The target was a putative DNA-binding pseudobarrel domain-containing protein from Helianthus annuus.

Target sequence: MNLLRTQEPVVAPIDVVEEPAIDEQQDGRVYNFVRMASKDLRLPDNVSRIAKLDSDLKPMTVRLLHLTEQEEFTNRTRREKRGEGFRYALCKWSRFMKRARINEGDTVHFSFDETHQVLNVELVVPHKRSTD

Starting binder: LLRLLERLLRIQHRILIELVRYIERRRRGEEEDGESPFAGMSPEEAERELERRLRLQRRTRREYQRAKAQAEREQQ

The predicted pose of the binder on its target:
Amino acid sequence: MNLLRTQEPVVAPIDVVEEPAIDEQQDGRVYNFVRMASKDLRLPDNVSRIAKLDSDLKPMTVRLLHLTEQEEFTNRTRREKRGEGFRYALCKWSRFMKRARINEGDTVHFSFDETHQVLNVELVVPHKRSTD
Amino acid sequence: LLRLLERLLRIQHRILIELVRYIERRRRGEEEDGESPFAGMSPEEAERELERRLRLQRRTRREYQRAKAQAEREQQ
Repeated sequence: MNLLRTQEPVVAPIDVVEEPAIDEQQDGRVYNFVRMASKDLRLPDNVSRIAKLDSDLKPMTVRLLHLTEQEEFTNRTRREKRGEGFRYALCKWSRFMKRARINEGDTVHFSFDETHQVLNVELVVPHKRSTD
Repeated sequence: LLRLLERLLRIQHRILIELVRYIERRRRGEEEDGESPFAGMSPEEAERELERRLRLQRRTRREYQRAKAQAEREQQ
């Protein structure tokens, strides 16, 4: 019997969450960022610092959480000159996208897990089909 | 069991995609009609809901991995 008399938004919005998930996840700090998929994956400066990227070719593990199998790959990072400093990008990103079923133009949500030192692909939102 | 969690992960994933697309439409200023399951949400509410649902999916992923490890142990 559904006594769901009505679902008017009488209940306060999102800030009235029922049981707080006190123990929902304790994996330490996670740093989120979003990128439109392109030939290169440039890492945000804060992620590069937290991942301790301070030289060329340091490894980074990428976990594909958007796939059911949740595969992992380890790639090297590339240091690139940017003005007076450096930025870091993931090597072989275009080839990686093919294996991960990510297409150019897709919106990709990442999180970097500081504790496990892993870059997670959380969500891939397919680019709308461009009608030809 | 594992099958049920896999199904839940797929459903959660689909909802997440639709929510991101809703947020993108609202940021572009597109007029919303009542067809969206998120109709009535402000962009700020939708962003918070996205964060909440991502946390929920992380929990479900952990449950799935735990159940998978348990099933593998029982097969030894």

Every structure described here, and every gain, loss or absence of effect, was estimated by computation rather than measured.

The first mutant combined p.Arg14Glu and p.Arg21Leu in the binder's first helix, and ranked worse than the starting baseline. Arg21 had rested against target Val125 and hydrogen-bonded to the backbone of target Pro126. Leucine preserved the nonpolar contact but could not donate that bond, a plausible cause of the decline. Position 14 stayed clear of the target, while the binder shifted and its Gln65 lost a hydrogen bond to target Gln70.

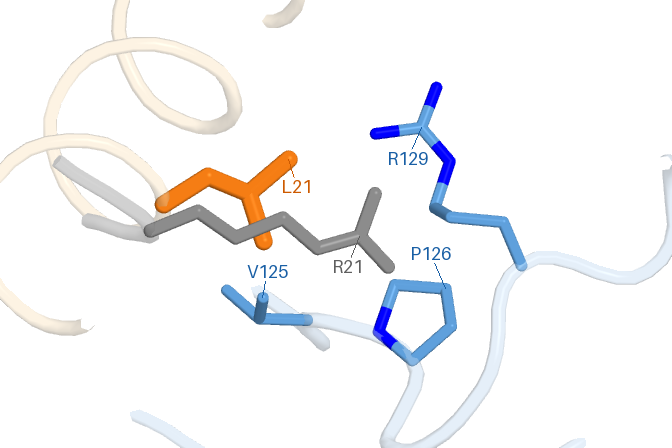
The p.Arg21Leu site, with the old side chain gray, the new one orange, and target Val125, Pro126 and Arg129 blue. Only one of the repeated predictions is pictured each time, with dashes for its possible hydrogen bonds; the text follows the consensus of the predictions, so the two can differ.

In the second helix, p.Arg59Phe with p.Arg61Lys was strongly disfavored by the calculation. Arg59 had no regular partner, but Arg61 had formed a salt bridge with target Glu122 and hydrogen bonds to the backbone of target Leu65 and Glu122. The mutant could not be placed reliably. Lysine retained the charge, so arginine's reach and hydrogen-bonding geometry may have been what mattered.

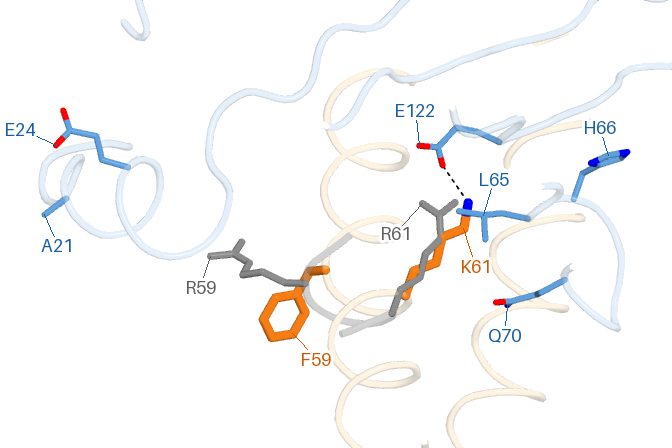
Mutations p.Arg61Lys and p.Arg59Phe, with target residues including Leu65, Gln70 and Glu122.

With p.Glu45His and p.Arg58Lys, the binder was predicted to bind more weakly. Arg58 had hydrogen-bonded to target Asn32 and paired with target Glu122, whereas lysine only grazed Glu122, again suggesting that charge was insufficient. Position 45 remained outside the interface. The binder moved, breaking the bond from its Glu24 to target Thr107.

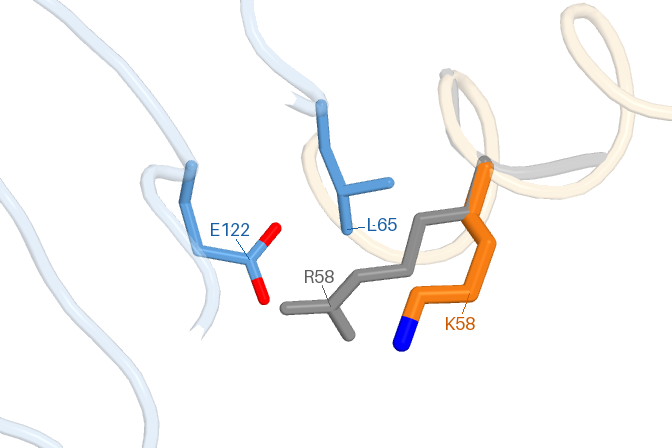
Mutation p.Arg58Lys near target Leu65 and Glu122, with the old binder superposed on the new pose.

The pair p.Ile17Phe and p.Arg58Ser ranked far worse, and gave no trustworthy complex. Serine was presumably too short to replace the polar interactions of Arg58, and phenylalanine may have been too bulky where Ile17 had met target Val125. Their effects could not be separated.

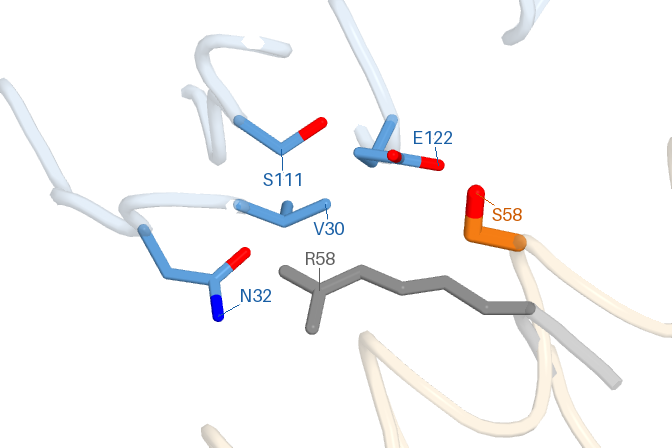
The p.Arg58Ser site with target Val30, Asn32, Ser111 and Glu122.

Introducing p.Arg21Ile and p.Arg28Pro was expected to hurt badly. No convincing binding mode emerged, but isoleucine had no way to reproduce the Arg21 side-chain bond to target Pro126. Although Arg28 had not engaged the target, proline there could also have distorted the first helix.

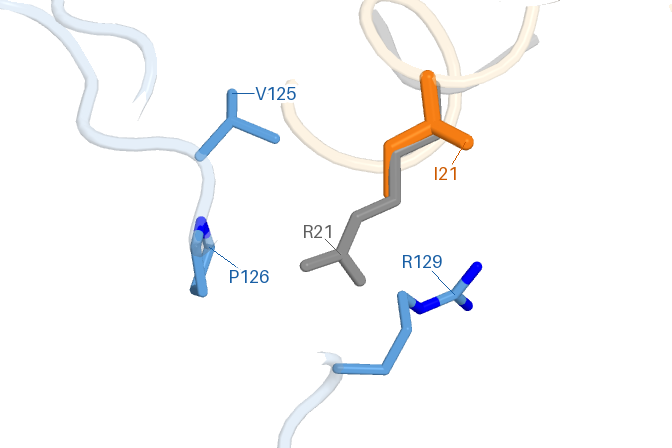
Mutation p.Arg21Ile with target Val125, Pro126 and Arg129.

Combining p.Arg14Glu with p.Glu24Gln was favored by the calculation, and this mutant became the baseline. Gln24 hydrogen-bonded to target Thr107 as glutamate had, and position 14 still made no lasting contact. The pose changed, but the contacts did not explain the gain. The result did suggest that Leu21, rather than Glu14, had been the first mutant's liability.

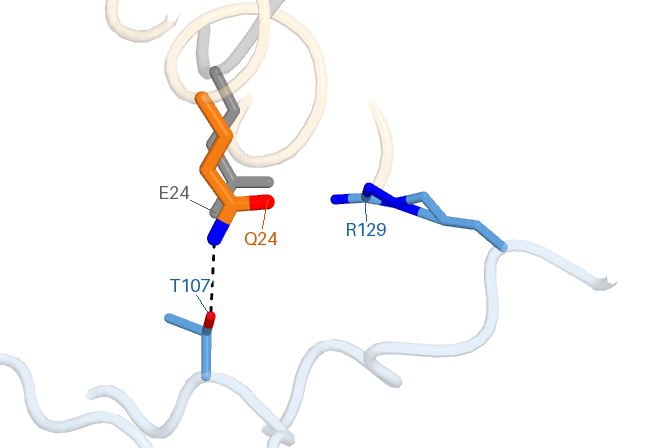
The p.Glu24Gln site with target Thr107 and Arg129.

The mutant carrying p.Arg28Thr and p.Arg61Pro ranked far below this new baseline, and its placement was uncertain. Proline removed the side chain that had engaged target Leu65 and Glu122 and, lacking a backbone NH, probably disrupted the second helix too. Binder position 28 had no persistent contact to lose.

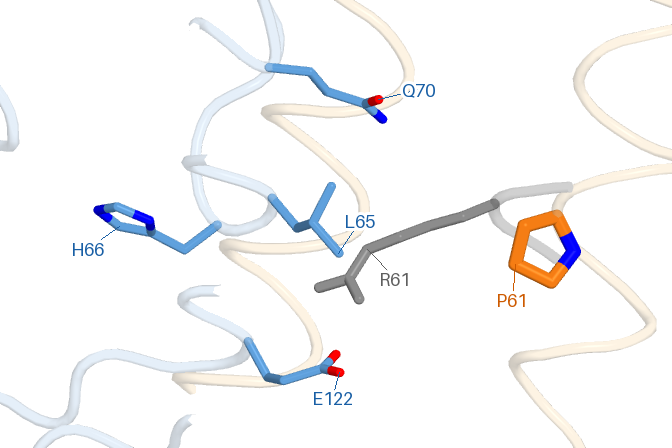
Mutation p.Arg61Pro, overlaid on the earlier design's pose, with target Leu65, His66, Gln70 and Glu122.

At the same positions, p.Arg28Asp and p.Arg61Tyr made the modelled interface deteriorate sharply. Tyr61 leaned against target Gln70, replacing neither the salt bridge to Glu122 nor the bonds to the target backbone. Since Asp28 made no regular contact, the loss of those polar interactions was the likelier cause.

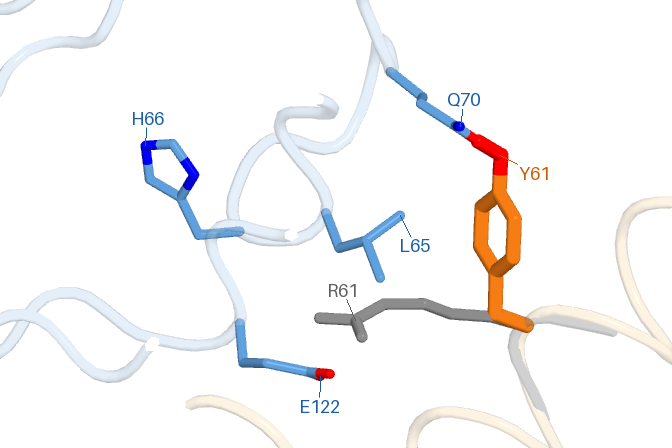
The p.Arg61Tyr site with target Leu65, His66, Gln70 and Glu122.

Together, p.Ile17Val and p.Arg21Leu were predicted to weaken binding. Both new side chains still touched target Val125, but the hydrogen bond to target Pro126 disappeared. This echoed the first mutant and suggested that binder position 21 needed a polar tip as well as a nonpolar stem.

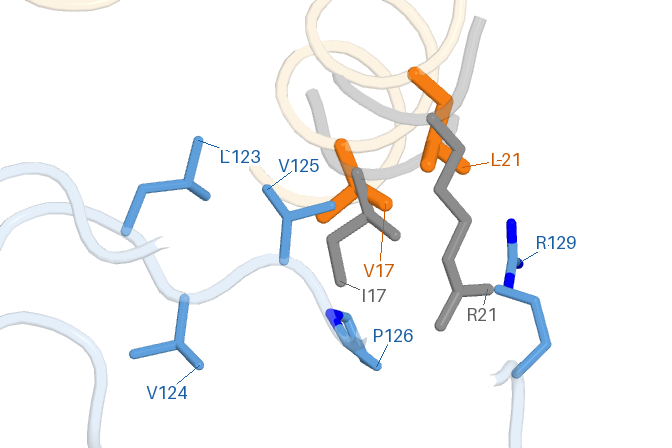
Mutations p.Arg21Leu and p.Ile17Val with target Leu123 through Pro126, and Arg129.

Pairing p.Ile17Met with p.Arg61Ser was heavily disfavored, and left no dependable structure to inspect. Methionine might have altered the fit against target Val125, but the earlier mutants pointed toward the loss of binder Arg61, whose length and charge serine could not supply.

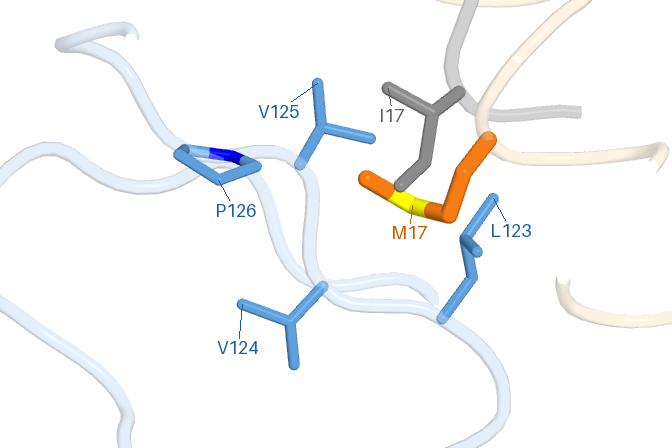
The p.Ile17Met site with target Leu123, Val124, Val125 and Pro126.

With p.Leu16Ser and p.Leu54Phe, the modelled interface improved, and both mutations entered the baseline. Leu54 had lacked a consistent partner, whereas Phe54 lay against target His109, Glu122 and Leu123. Ser16 kept its predecessor's contact with target Leu123. The added aromatic surface seemed the likelier benefit, although it was not tested alone.

The binder also resettled: Ile17 reached target Leu123, Arg58 met target Leu65, and Arg61 bonded to the backbone of target Leu67. In exchange, Arg58 and Gln65 gave up their hydrogen bonds to target Asn32 and Gln70, respectively.

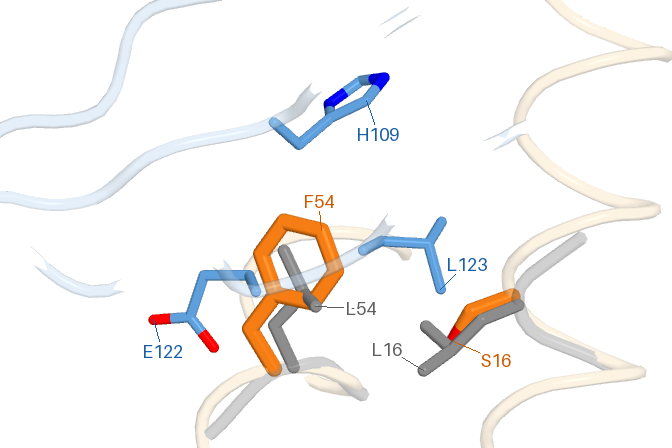
Mutations p.Leu54Phe and p.Leu16Ser near target His109, Glu122 and Leu123, with the old binder superposed on the new pose.

Next came p.Arg21Asp with the reversion p.Phe54Leu, which ranked far worse. Asp21 formed a salt bridge to target Arg129 but abandoned Val125 and Pro126, while Leu54 merely brushed target Glu122. The binder shifted, recovering its bonds to target Asn32 and Gln70 but losing those from Arg61 to the backbone of target Leu67 and Thr68. The new ion pair apparently could not offset the losses.

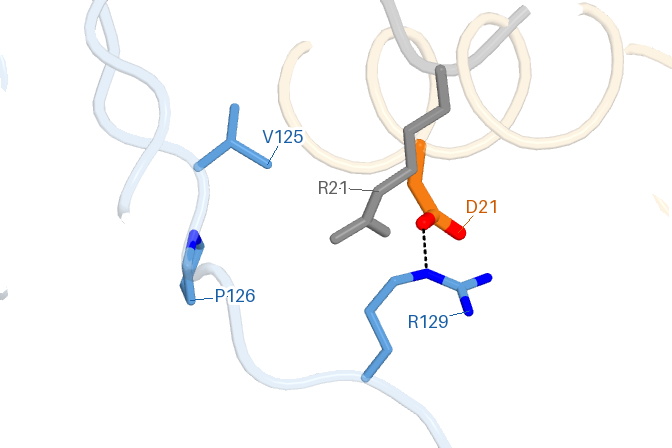
The p.Arg21Asp site with target Val125, Pro126 and Arg129.

A binder bearing p.Leu50Asn and p.Arg58Leu was predicted to bind much more weakly, and its orientation was unresolved. Leu50 had only skimmed target His109, but Arg58 in this baseline formed salt bridges with target Asp27 and Glu122. Leaving those acidic groups without this partner probably cost the most.

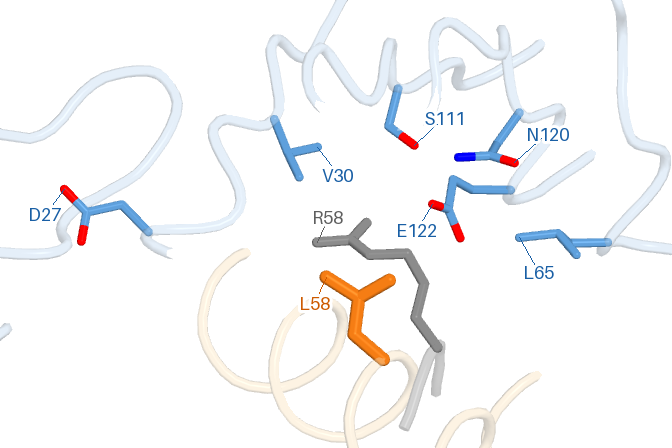
Mutation p.Arg58Leu with target residues including Asp27, Leu65 and Glu122.

For p.Val20Met with p.Arg52Ile, the calculation was strongly unfavorable. Val20 had sat against target His109 and Val125; methionine kept Val125 and reached target Val34 and Leu123, but left His109. Binder Glu18 and Arg21 gained interactions with target Arg129, and position 52 stayed unengaged. The contacts gave no clear reason for so large a decline, though the longer side chain may have fitted poorly.

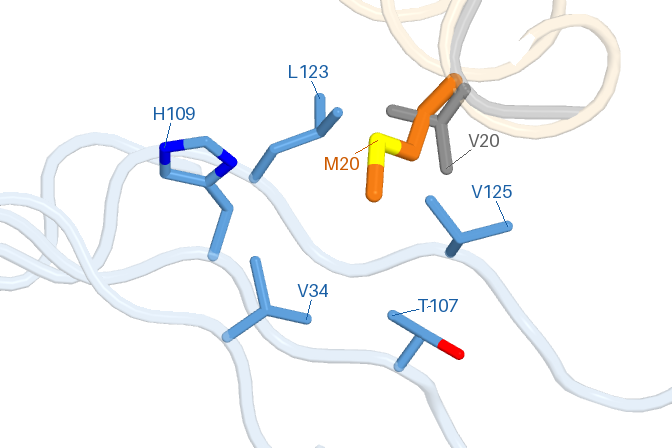
The p.Val20Met site with target Val34, Thr107, His109, Leu123 and Val125.

The combination of p.Arg52Met and p.Arg61Met was expected to hurt. Arg61 had by then been hydrogen-bonding to the target backbone at Leu65, Leu67 and Thr68. Methionine retained only a nonpolar contact with Leu65, perhaps mimicking arginine's stem without its donors. Position 52 again found no partner, and a change of pose separated binder Glu6 from target Thr68.

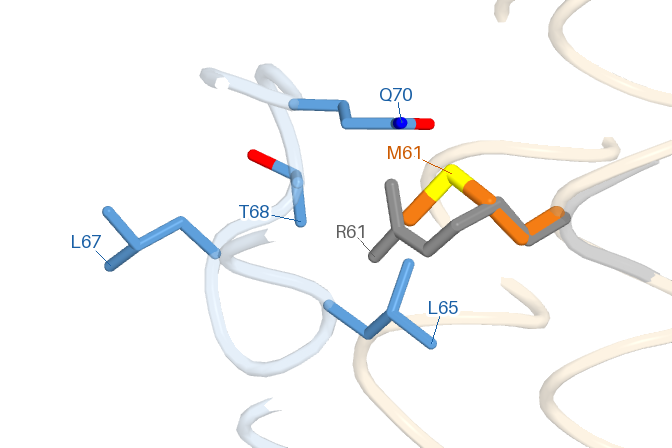
Mutation p.Arg61Met near target Leu65, Leu67, Thr68 and Gln70, with the old binder superposed on the new pose.

After p.Phe38Thr and p.Phe54Tyr, the modelled interface deteriorated greatly. Tyr54 preserved the ring's contacts and added a hydrogen bond to target His109, yet binder Arg58 left target Leu65, and binder Arg62 lost its salt bridge to target Asp27. Accommodating the hydroxyl may have disturbed them. Alternatively, Phe38, a loop residue outside the interface, may have supported the binder's own fold.

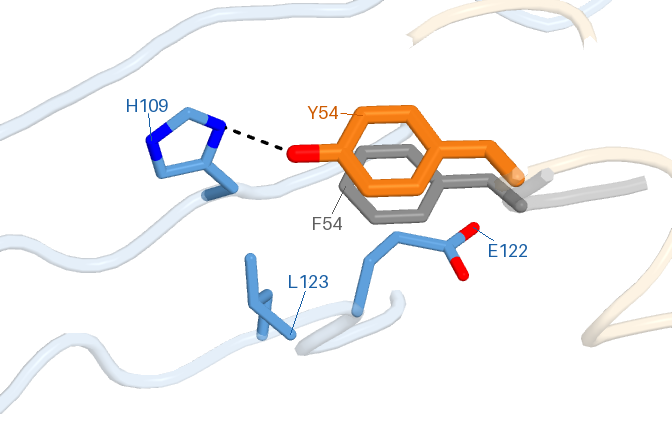
The p.Phe54Tyr site with target His109, Glu122 and Leu123.

The mutant with p.Ile11Glu and p.Ile17Val was predicted to bind more tightly, and became the baseline. Val17 touched target Leu123 and Val125 as isoleucine had, and position 11 remained off the interface. As the binder shifted, its Leu9 met target Leu67 and Thr68 and its His13 met Leu67, while Arg61 surrendered its bonds to the backbone of target Leu65 and Thr68. Broader engagement of the first helix may have explained the gain, but neither mutation could be credited alone.

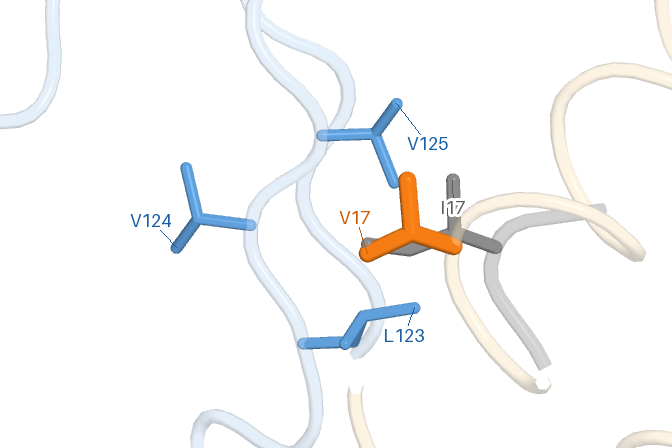
Mutation p.Ile17Val with target Leu123, Val124 and Val125.

Adding p.His13Ile and p.Glu18Asp gave a design that ranked worse. His13 had rested on target Leu67, whereas isoleucine made only glancing contact with target His66, Leu67 and Leu123. Asp18, a methylene shorter than glutamate, lost the salt bridge to target Arg129. Binder Arg61 regained its earlier backbone bonds in the altered pose, but Leu9, Glu51 and Tyr64 parted from target Leu67, Asn32 and Thr68, respectively, which seemed a poor exchange.

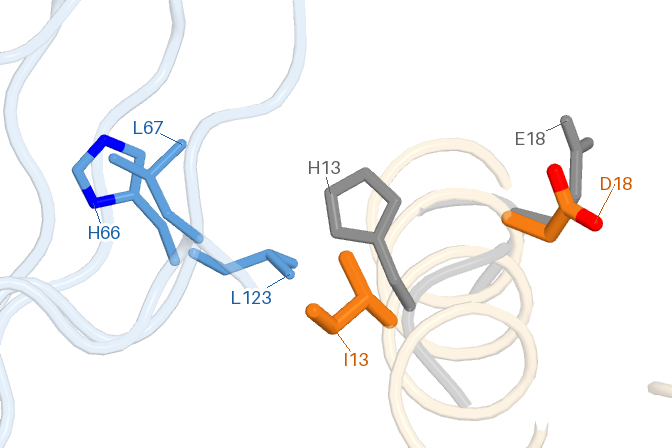
Mutations p.His13Ile and p.Glu18Asp with target His66, Leu67 and Leu123, the old binder superposed on the new pose.

The pair p.Leu9Ser and p.Arg58Tyr was strongly disfavored, with no credible docking arrangement. Serine offered less surface where Leu9 had covered target Leu67 and Thr68, and tyrosine could not form the Arg58 salt bridges to target Asp27 and Glu122. Either change could have contributed.

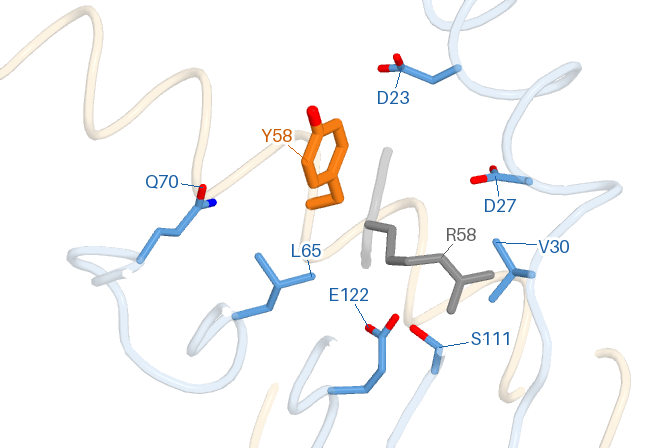
The p.Arg58Tyr site with target residues including Asp27, Leu65 and Glu122.

The best design therefore carried p.Ile11Glu, p.Arg14Glu, p.Leu16Ser, p.Ile17Val, p.Glu24Gln and p.Leu54Phe. It ranked far better than the start, and its interface was predicted with confidence.

Final binder: LLRLLERLLREQHEISVELVRYIQRRRRGEEEDGESPFAGMSPEEAERELERRFRLQRRTRREYQRAKAQAEREQQ

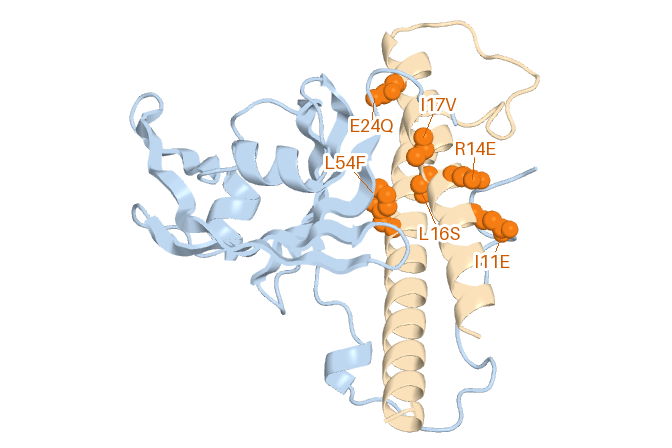
The final complex, with the target pale blue, the binder pale orange, and side chains differing from the start as orange spheres.

Overall, the predictions favored a binder that covered target His109, Leu123 and Val125 with compact valines at positions 17 and 20 and phenylalanine at 54, while a small serine sufficed at 16. Along the first helix, Leu9 and His13 covered target Leu67, Glu18 was long enough to pair with target Arg129, and Gln24 supplied a hydrogen bond to target Thr107.

They also favored binder arginines around that patch: Arg21 against target Val125 and the Pro126 backbone, Arg58 between target Asp27 and Glu122, and Arg61 against target Leu65 and the neighboring backbone, with Arg62 adding a salt bridge to Asp27. Every mutant that replaced Arg21, Arg58 or Arg61 ranked worse, even with lysine at 58 or 61, although each carried a second mutation. With the same caveat, the calculations argued against helical prolines, bulkier residues at 17 or 20, and leucine or tyrosine at 54. An extra hydrogen bond or salt bridge did not rescue mutants that gave up these arginine interactions or the close nonpolar fit beside them.